A minibinder against a Desulfobacterales phosphoesterase

The surface we are covering belongs to a phosphoesterase from Desulfobacterales. It runs from a helix across several strands to the start of the chain, with leucines, isoleucines and a valine set among charged residues. Our binder is a helical protein of 67 residues that lays its third helix along this patch.

Here is the target: MMYKSVLEIGIIADTHGSLPSSIPDIFKKTDLILHAGDIDDENVLIKLREISPVLPVKGNMDSGKWANNLNITETLEIGGVSIYMLHNIENFDLAPEGVFDAVIFGHTHSPMAEKQNNVLFLNPGSASYPRANTNASVAILSINGKDIQVNFINL

And here is the starting binder: MKYKLPSLTDFKKDLEEMTIEELEKLKEKYKEEEKELYEEYKDNWYIYNRLTLFILLIEREIYKRKQ

Computed backbone of the complex, before any changes:
């Protein structure tokens, strides 16, 4: 077997110009990193790419020439799972049931994992700027066939 | 030189129509291009990153077919 059955995907958002020093260790075994926006500095993407391939979306704070390469939304099919990603869930105007297995977003800086009509809605929280009295966080999304598991990691 | 790479949606459709032999050839082509761009990483990280992502997608398509 040349390839592994379980995919490990790092989910990170709202880094706002800095990447916490713990991220390389936390994401070291990931196959892919999804960044749900508000990257704010291209160097965050460059540092993440040193770990794994990165698929970002453009957030509210992402401007300038480097951000012109970013799409506002991304659709990814991997490991038998369809994922839709955008920064602000309020801009989500699709009916995801039967089309997507997961919708990944950021913006609120509040970690969330909730299943609605067989669609996982996942916000990893903010890696750098958590809400008051909460921890900064990221998530690991594990995909094994149709089995999707989320692990939040406090930073 | 600059590369024009398809969207993720278009790429996925392309992979679905390829044989395992064609997928392996495309993967090796992208690995060689990735290796060449590594020397220019700072100037070409977007394309380098997209090639690495495409290699992953090819590997997953091959895995799927071998189940």
């Amino acid at each position: 077997m040349m390839y592994k059955s379980v995919l490990e995907i790092g989910i990170i958002a709202d880094t706002h110009g800095s990447l916490p020093s713990s991220i390389p260790d936390i994401f070291k075994k990931t196959d892919l990193i999804l960044h749900a926006g508000d990257i704010d500095d291209e160097n965050v993407l460059i540092k993440l790419r040193e770990i794994s391939p990165v698929l970002p979306v453009k957030g509210n704070m992402d401007s300038g020439k480097w951000a012109n390469n970013l799409n506002i939304t991304e659709t990814l099919e991997i490991g038998g799972v369809s994922i839709y990603m955008l920064h602000n869930i309020e801009n989500f105007d699709l009916a995801p049931e039967g089309v997507f297995d997961a919708v990944i977003f950021g913006h609120t800086h509040s970690p969330m994992a909730e299943k609605q009509n067989n669609v996982l809605f996942l916000n990893p929280g903010s890696a750098s700027y958590p809400r008051a009295n909460t921890n900064a966080s990221v998530a690991i999304l594990s995909i094994n066939g149709k089995d999707i598991q989320v692990n939040f990691i406090n930073l | 030189m600059k590369y024009k790479l398809p969207s993720l949606t278009d790429f996925k459709k392309d992979l679905e129509e390829m044989t395992i032999e064609e997928l392996e050839k495309l993967k090796e082509k992208y690995k060689e291009e990735e290796k060449e761009l590594y020397e220019e990483y700072k100037d070409n990280w977007y394309i380098y990153n997209r090639l690495t992502l495409f290699i992953l997608l090819i590997e997953r398509e091959i895995y799927k077919r071998k189940q």

All structures and outcomes here are model predictions, untested by experiment. Each step edits the reference, meaning the best binder so far.

We begin with Lys12 to Tyr, Asn49 to Met and Leu57 to Met. Lys12, in the first helix, touches the target's Glu77. In the third helix, Asn49 meets target Arg49 and hydrogen-bonds to the Val54 backbone, while Leu57 touches target Ile78. Set against the reference, this variant is predicted to be a much weaker binder. No reliable placement emerges, so we cannot single out a cause.

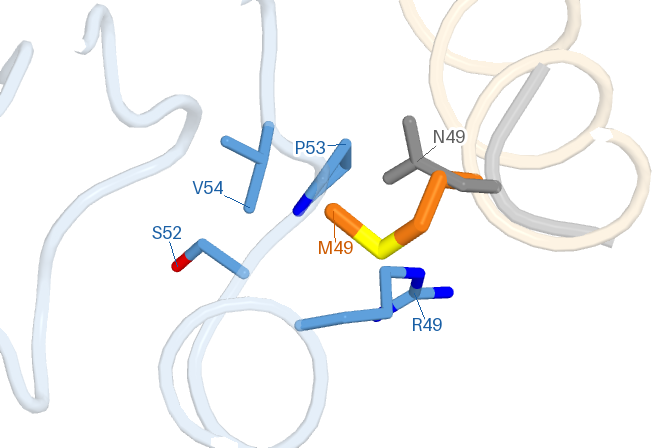
Asn49 to Met, laid onto the reference pose near target Arg49, Pro53 and Val54, with the old side chain gray, the new one orange and target residues blue. The close-ups each come from a single predicted structure, whose polar contacts are dashed; the text counts only contacts that most of the models share.

Next come Lys27 to Leu, Glu59 to Gly and Lys66 to Arg. Lys27, in the second helix, hydrogen-bonds to target Tyr3, Glu59 rests against that same tyrosine, and Lys66 has no steady partner. The predicted effect on binding is a large reduction. The model cannot place this variant with confidence; losing support around Tyr3 may contribute.

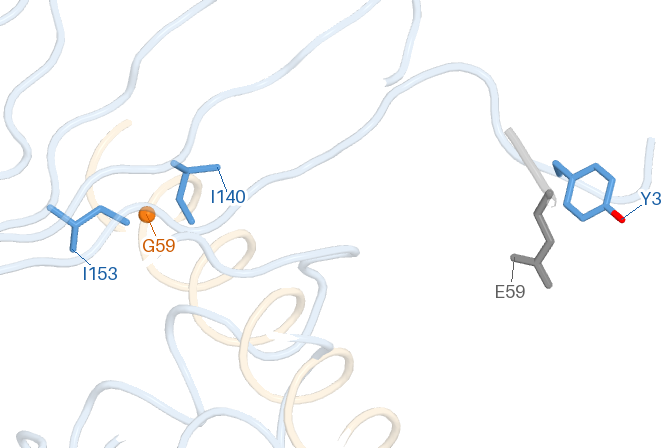
Glu59 to Gly, laid onto the reference pose near target Tyr3, Ile140 and Ile153.

Now take Leu8 to Ile, Trp45 to Phe and Leu53 to Arg. Leu8 touches target Leu55, Trp45 meets target Glu42, Leu45 and Ile46, and Leu53 grazes target Leu32, Pro53 and Leu55. This version is expected to bind far more loosely. Its position is uncertain, though a charge among those nonpolar residues could be costly, as could a smaller ring.

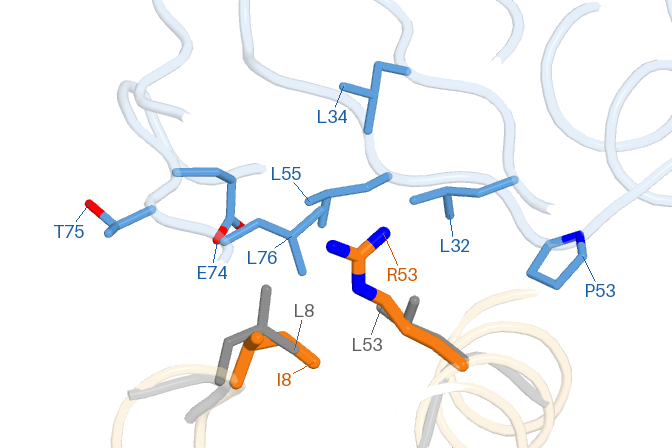
Leu53 to Arg and Leu8 to Ile, laid onto the reference pose near target Leu32, Pro53, Leu55 and Leu76.

Leu8 to Ile returns, with Arg60 to Gln and Tyr63 to Arg. Arg60 lies against target Leu7 and Ile78 and hydrogen-bonds to the Lys4 backbone; Tyr63 covers target Tyr3, Lys4 and Ser5. Beside the reference, the variant is a much weaker binder in the model. There is no dependable pose, and losing the ring at 63 is only one candidate explanation.

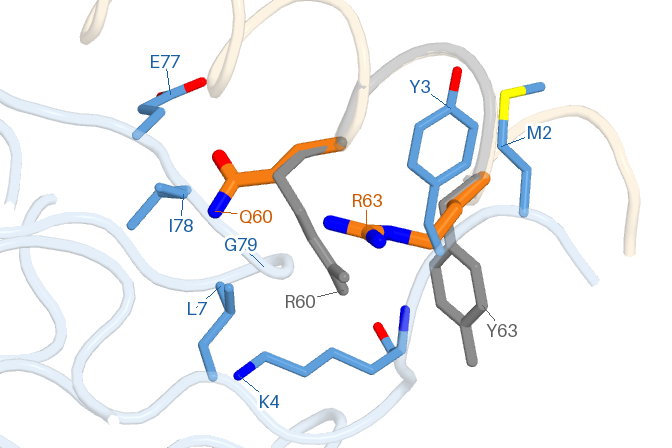
Arg60 to Gln and Tyr63 to Arg, laid onto the reference pose near target Tyr3, Lys4, Leu7 and Ile78.

Our next step pairs Leu57 to Phe with Glu59 to Gln, at positions touching target Ile78 and Tyr3 respectively. The computed effect is a steep reduction in binding. Without a trustworthy complex, we can only suggest that the ring fits poorly or that the lost charge matters.

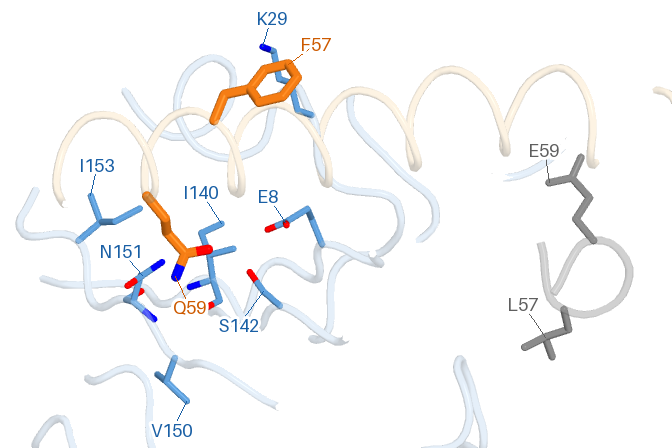
Leu57 to Phe and Glu59 to Gln, laid onto the reference pose, with target Glu8, Lys29, Ile140 and Ile153 drawn.

Then we have Leu57 to Val, beside target Ile78, and Tyr63 to His, over target residues 3 to 5. The binder is predicted to hold much more loosely. It finds no convincing position. Leucine's shape may matter at 57, but each replacement there has come with other edits.

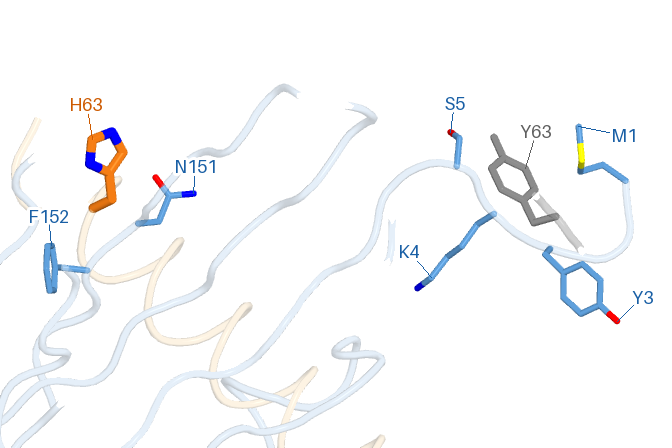
Tyr63 to His, laid onto the reference pose near target Tyr3, Lys4 and Ser5.

Consider Asn49 to Met with Arg60 to Leu. Both original side chains hydrogen-bond to target backbone, at Val54 and Lys4 respectively. This variant is predicted to be roughly an equivalent binder, so the reference stays. Met49 touches target Leu45 and Val54, and Leu60 keeps the contacts with target Leu7 and Ile78. Both hydrogen bonds disappear, perhaps offset by nonpolar packing. So methionine at 49 is unlikely to explain our first step by itself.

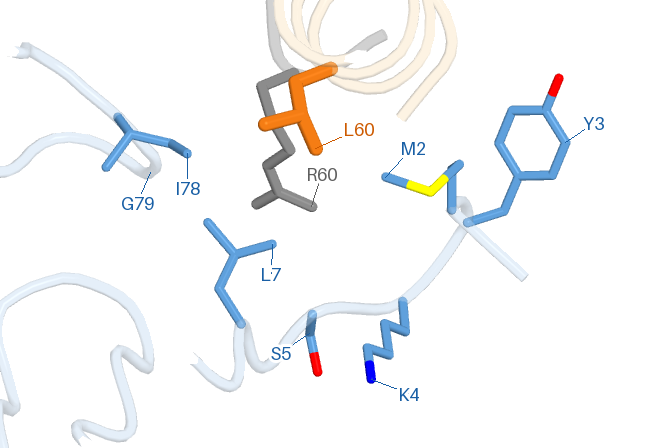
Arg60 to Leu, near target Lys4, Leu7 and Ile78.

We move to Arg50 to Trp and Thr52 to Ile. Arg50 brushes target Leu55 and Glu74, while Thr52 touches target Pro53 and hydrogen-bonds to target Arg49. The modelled effect is a large reduction in binding. No firm pose results; both replacements add bulk and remove polarity, which might crowd the helix off the surface.

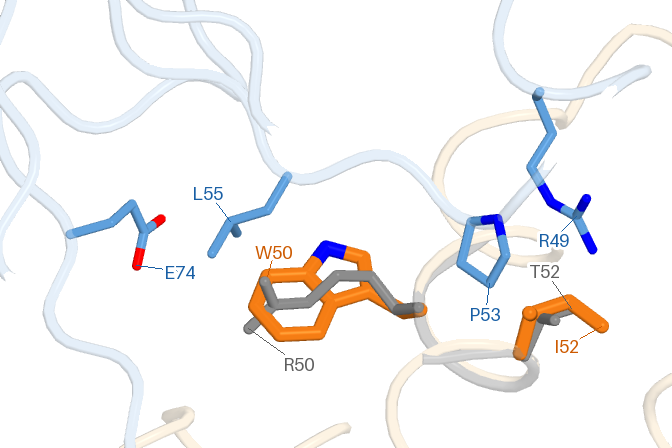
Arg50 to Trp and Thr52 to Ile, laid onto the reference pose near target Arg49, Pro53, Leu55 and Glu74.

Now for Thr9 to Met and Leu53 to Val. Thr9, in the first helix, has no lasting target contact, and Leu53 only skims target Leu32, Pro53 and Leu55. This binder is predicted to hold more tightly, and it becomes the reference. Met9 reaches target Thr75 and Glu77, Val53 stays in light contact, and the binder's Leu8 and Leu57 both pick up target Leu76. A longer side chain at 9 and a shorter one at 53 may seat the helices better, though we cannot divide the credit.

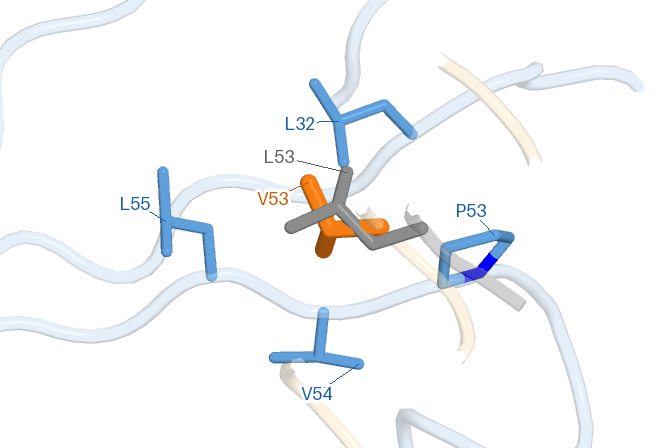
Leu53 to Val, near target Leu32, Pro53, Val54 and Leu55.

From here we try Leu8 to Asn, Tyr46 to Ala and Arg60 to Leu. These residues touch, in turn, the target's Leu55 and Leu76, its Asn69, and its Leu7 and Ile78. Against the new reference, the variant is a far weaker predicted binder. Asn8 hydrogen-bonds to target Glu74 and the Thr75 backbone but loses Leu55. Ala46 and Leu60 keep their partners, while the binder's Leu56 and Leu57 lose target Ile78. The new hydrogen bonds apparently fail to repay the lost packing.

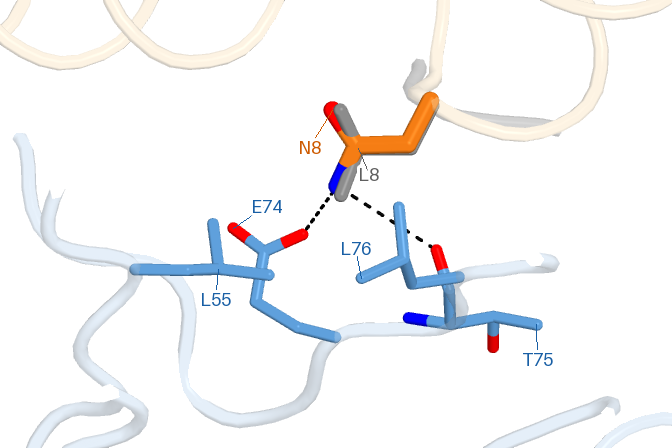
Leu8 to Asn, near target Leu55, Glu74, Thr75 and Leu76.

Next are Tyr48 to Ala and Arg50 to His. Tyr48 leans on target Arg49, and Arg50 now forms a salt bridge with target Glu74. The expected effect on binding is a sharp reduction. Ala48 has no stable contact, His50 merely grazes target Leu55, and the binder shifts. The ring and the salt bridge probably help hold the helix in place.

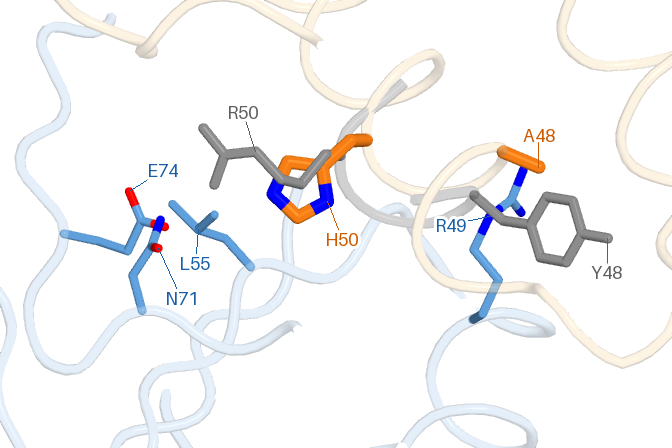
Arg50 to His and Tyr48 to Ala, near target Arg49, Leu55 and Glu74.

Take Tyr46 to Phe with Tyr63 to Lys. Tyr46 touches target Asn69, and Tyr63 now hydrogen-bonds to the target's Ser5 backbone. The result is predicted to bind much more loosely. The complex is too uncertain to read, but every variant lacking Tyr63 has fared badly, hinting that this residue matters.

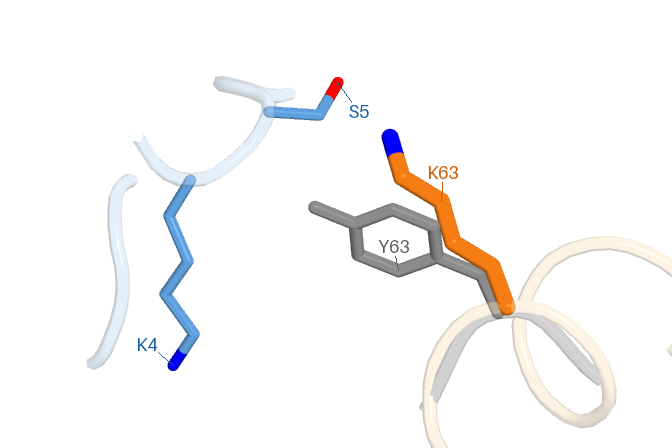
Tyr63 to Lys, laid onto the reference pose near target Lys4 and Ser5.

We turn to Asp43 to Ser, at a loop position with no steady target partner, and Arg50 to Lys, at the salt bridge with target Glu74. Relative to the reference, this is a much weaker binder by prediction. No secure pose appears. Lysine keeps the charge, so arginine's reach and shape may count, unless the loop edit is responsible.

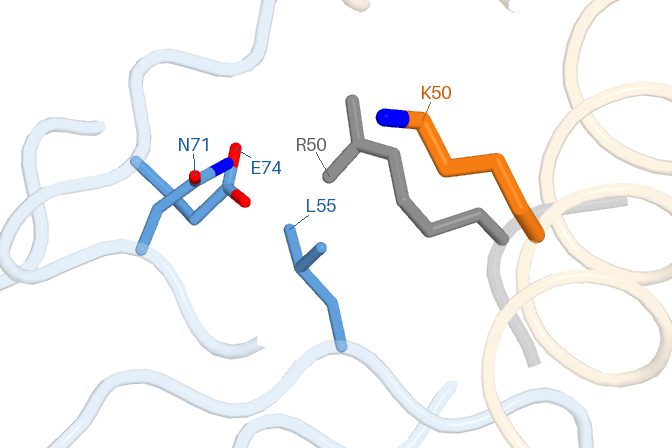
Arg50 to Lys, near target Leu55, Asn71 and Glu74.

Now come Glu34 to Trp, Tyr48 to Glu and Thr52 to Met. All three positions meet target Arg49: Glu34, from the second helix, through a salt bridge, and the others through packing. The computed effect is a large reduction in binding. The model settles on no clear placement, plausibly because the arginine's surroundings are disrupted.

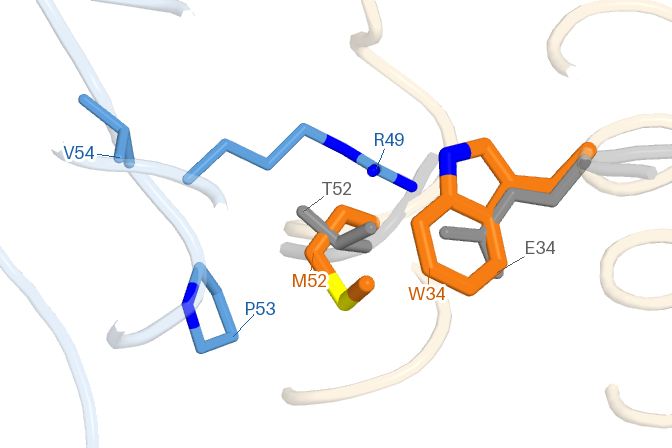
Thr52 to Met and Glu34 to Trp, laid onto the reference pose near target Arg49, Pro53 and Val54.

Then we try Asn44 to Asp, Asn49 to Met and Thr52 to Gly. Asn44, in the loop, brushes target Asn69; Asn49 touches target Val54; and Thr52 sits against target Arg49 and Pro53. This binder is predicted to hold far more tightly, and it becomes the reference. Asp44 has no steady contact, Met49 spans target Leu45, Arg49 and Val54, and Gly52 only skims its neighbors. The binder's Trp45 gains target Trp66, and the Tyr48 backbone hydrogen-bonds to target Arg49. Methionine brought no net gain when paired with Leu60, so perhaps glycine makes room for closer packing, but no edit is isolated.

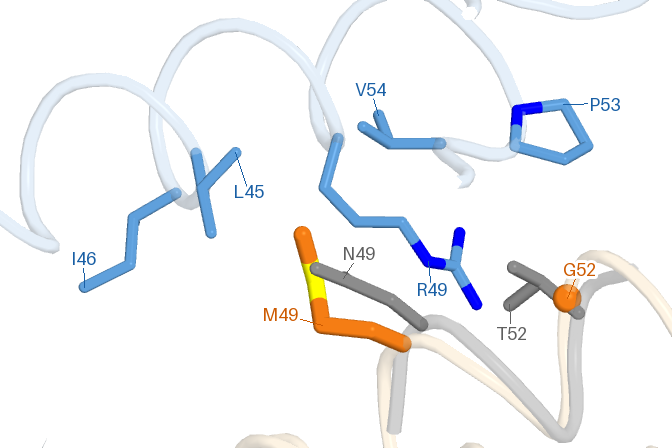
Asn49 to Met and Thr52 to Gly, near target Leu45, Arg49, Pro53 and Val54.

We follow with Met9 to Leu, Tyr48 to Arg and Glu59 to Asp. Met9 lies along target Thr75, Leu76 and Glu77, Tyr48 engages target Arg49, and Glu59 touches target Tyr3. Set against the reference, the variant is predicted to be a weaker binder. Leu9 loses target Leu76 and Arg48 has no lasting partner, although Asp59 gains a hydrogen bond to target Tyr3. Replacing a ring with a positive charge beside the target's arginine is a plausible cost.

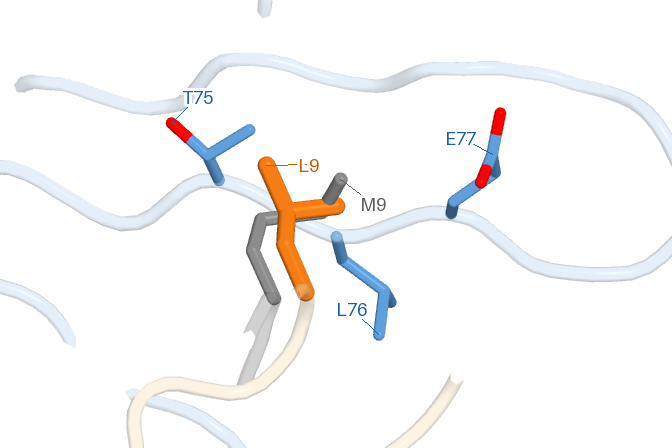
Met9 to Leu, near target Thr75, Leu76 and Glu77.

The best design overall therefore carries Thr9 to Met, Asn44 to Asp, Asn49 to Met, Thr52 to Gly and Leu53 to Val. It is predicted to bind far better than the start, with a confidently modelled interface.

Its sequence is: MKYKLPSLMDFKKDLEEMTIEELEKLKEKYKEEEKELYEEYKDDWYIYMRLGVFILLIEREIYKRKQ

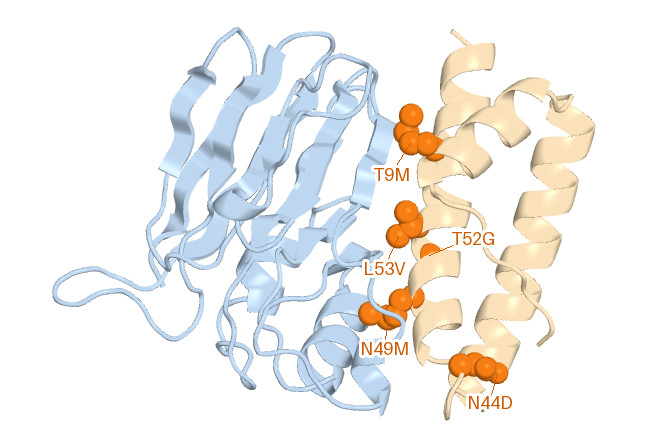
The whole final complex, with the target pale blue, the binder pale orange and the changed side chains as orange spheres.

So what does this target want? Remembering that edits always came in groups, the predictions favor a nonpolar center: the binder's Leu8, Met9, Val53, Leu56 and Leu57 over target Leu32, Leu55, Leu76 and Ile78, with Trp45 and Met49 at target Leu45. Around target Arg49, they favor an acid at binder position 34, tyrosine at 48 and minimal bulk at 52. At the edges, they favor the binder's Arg50 facing target Glu74, Tyr46 at target Asn69, and Tyr63 by target Tyr3 and Ser5. Binder position 60 touches target Leu7 and Ile78 as either arginine or leucine.

The predictions argue against polar or charged side chains at binder positions 8 and 53, larger ones at 52, and replacing Arg50, Leu57 or the interface tyrosines, even with similar residues. Above all, they discourage giving up nonpolar packing for an extra hydrogen bond.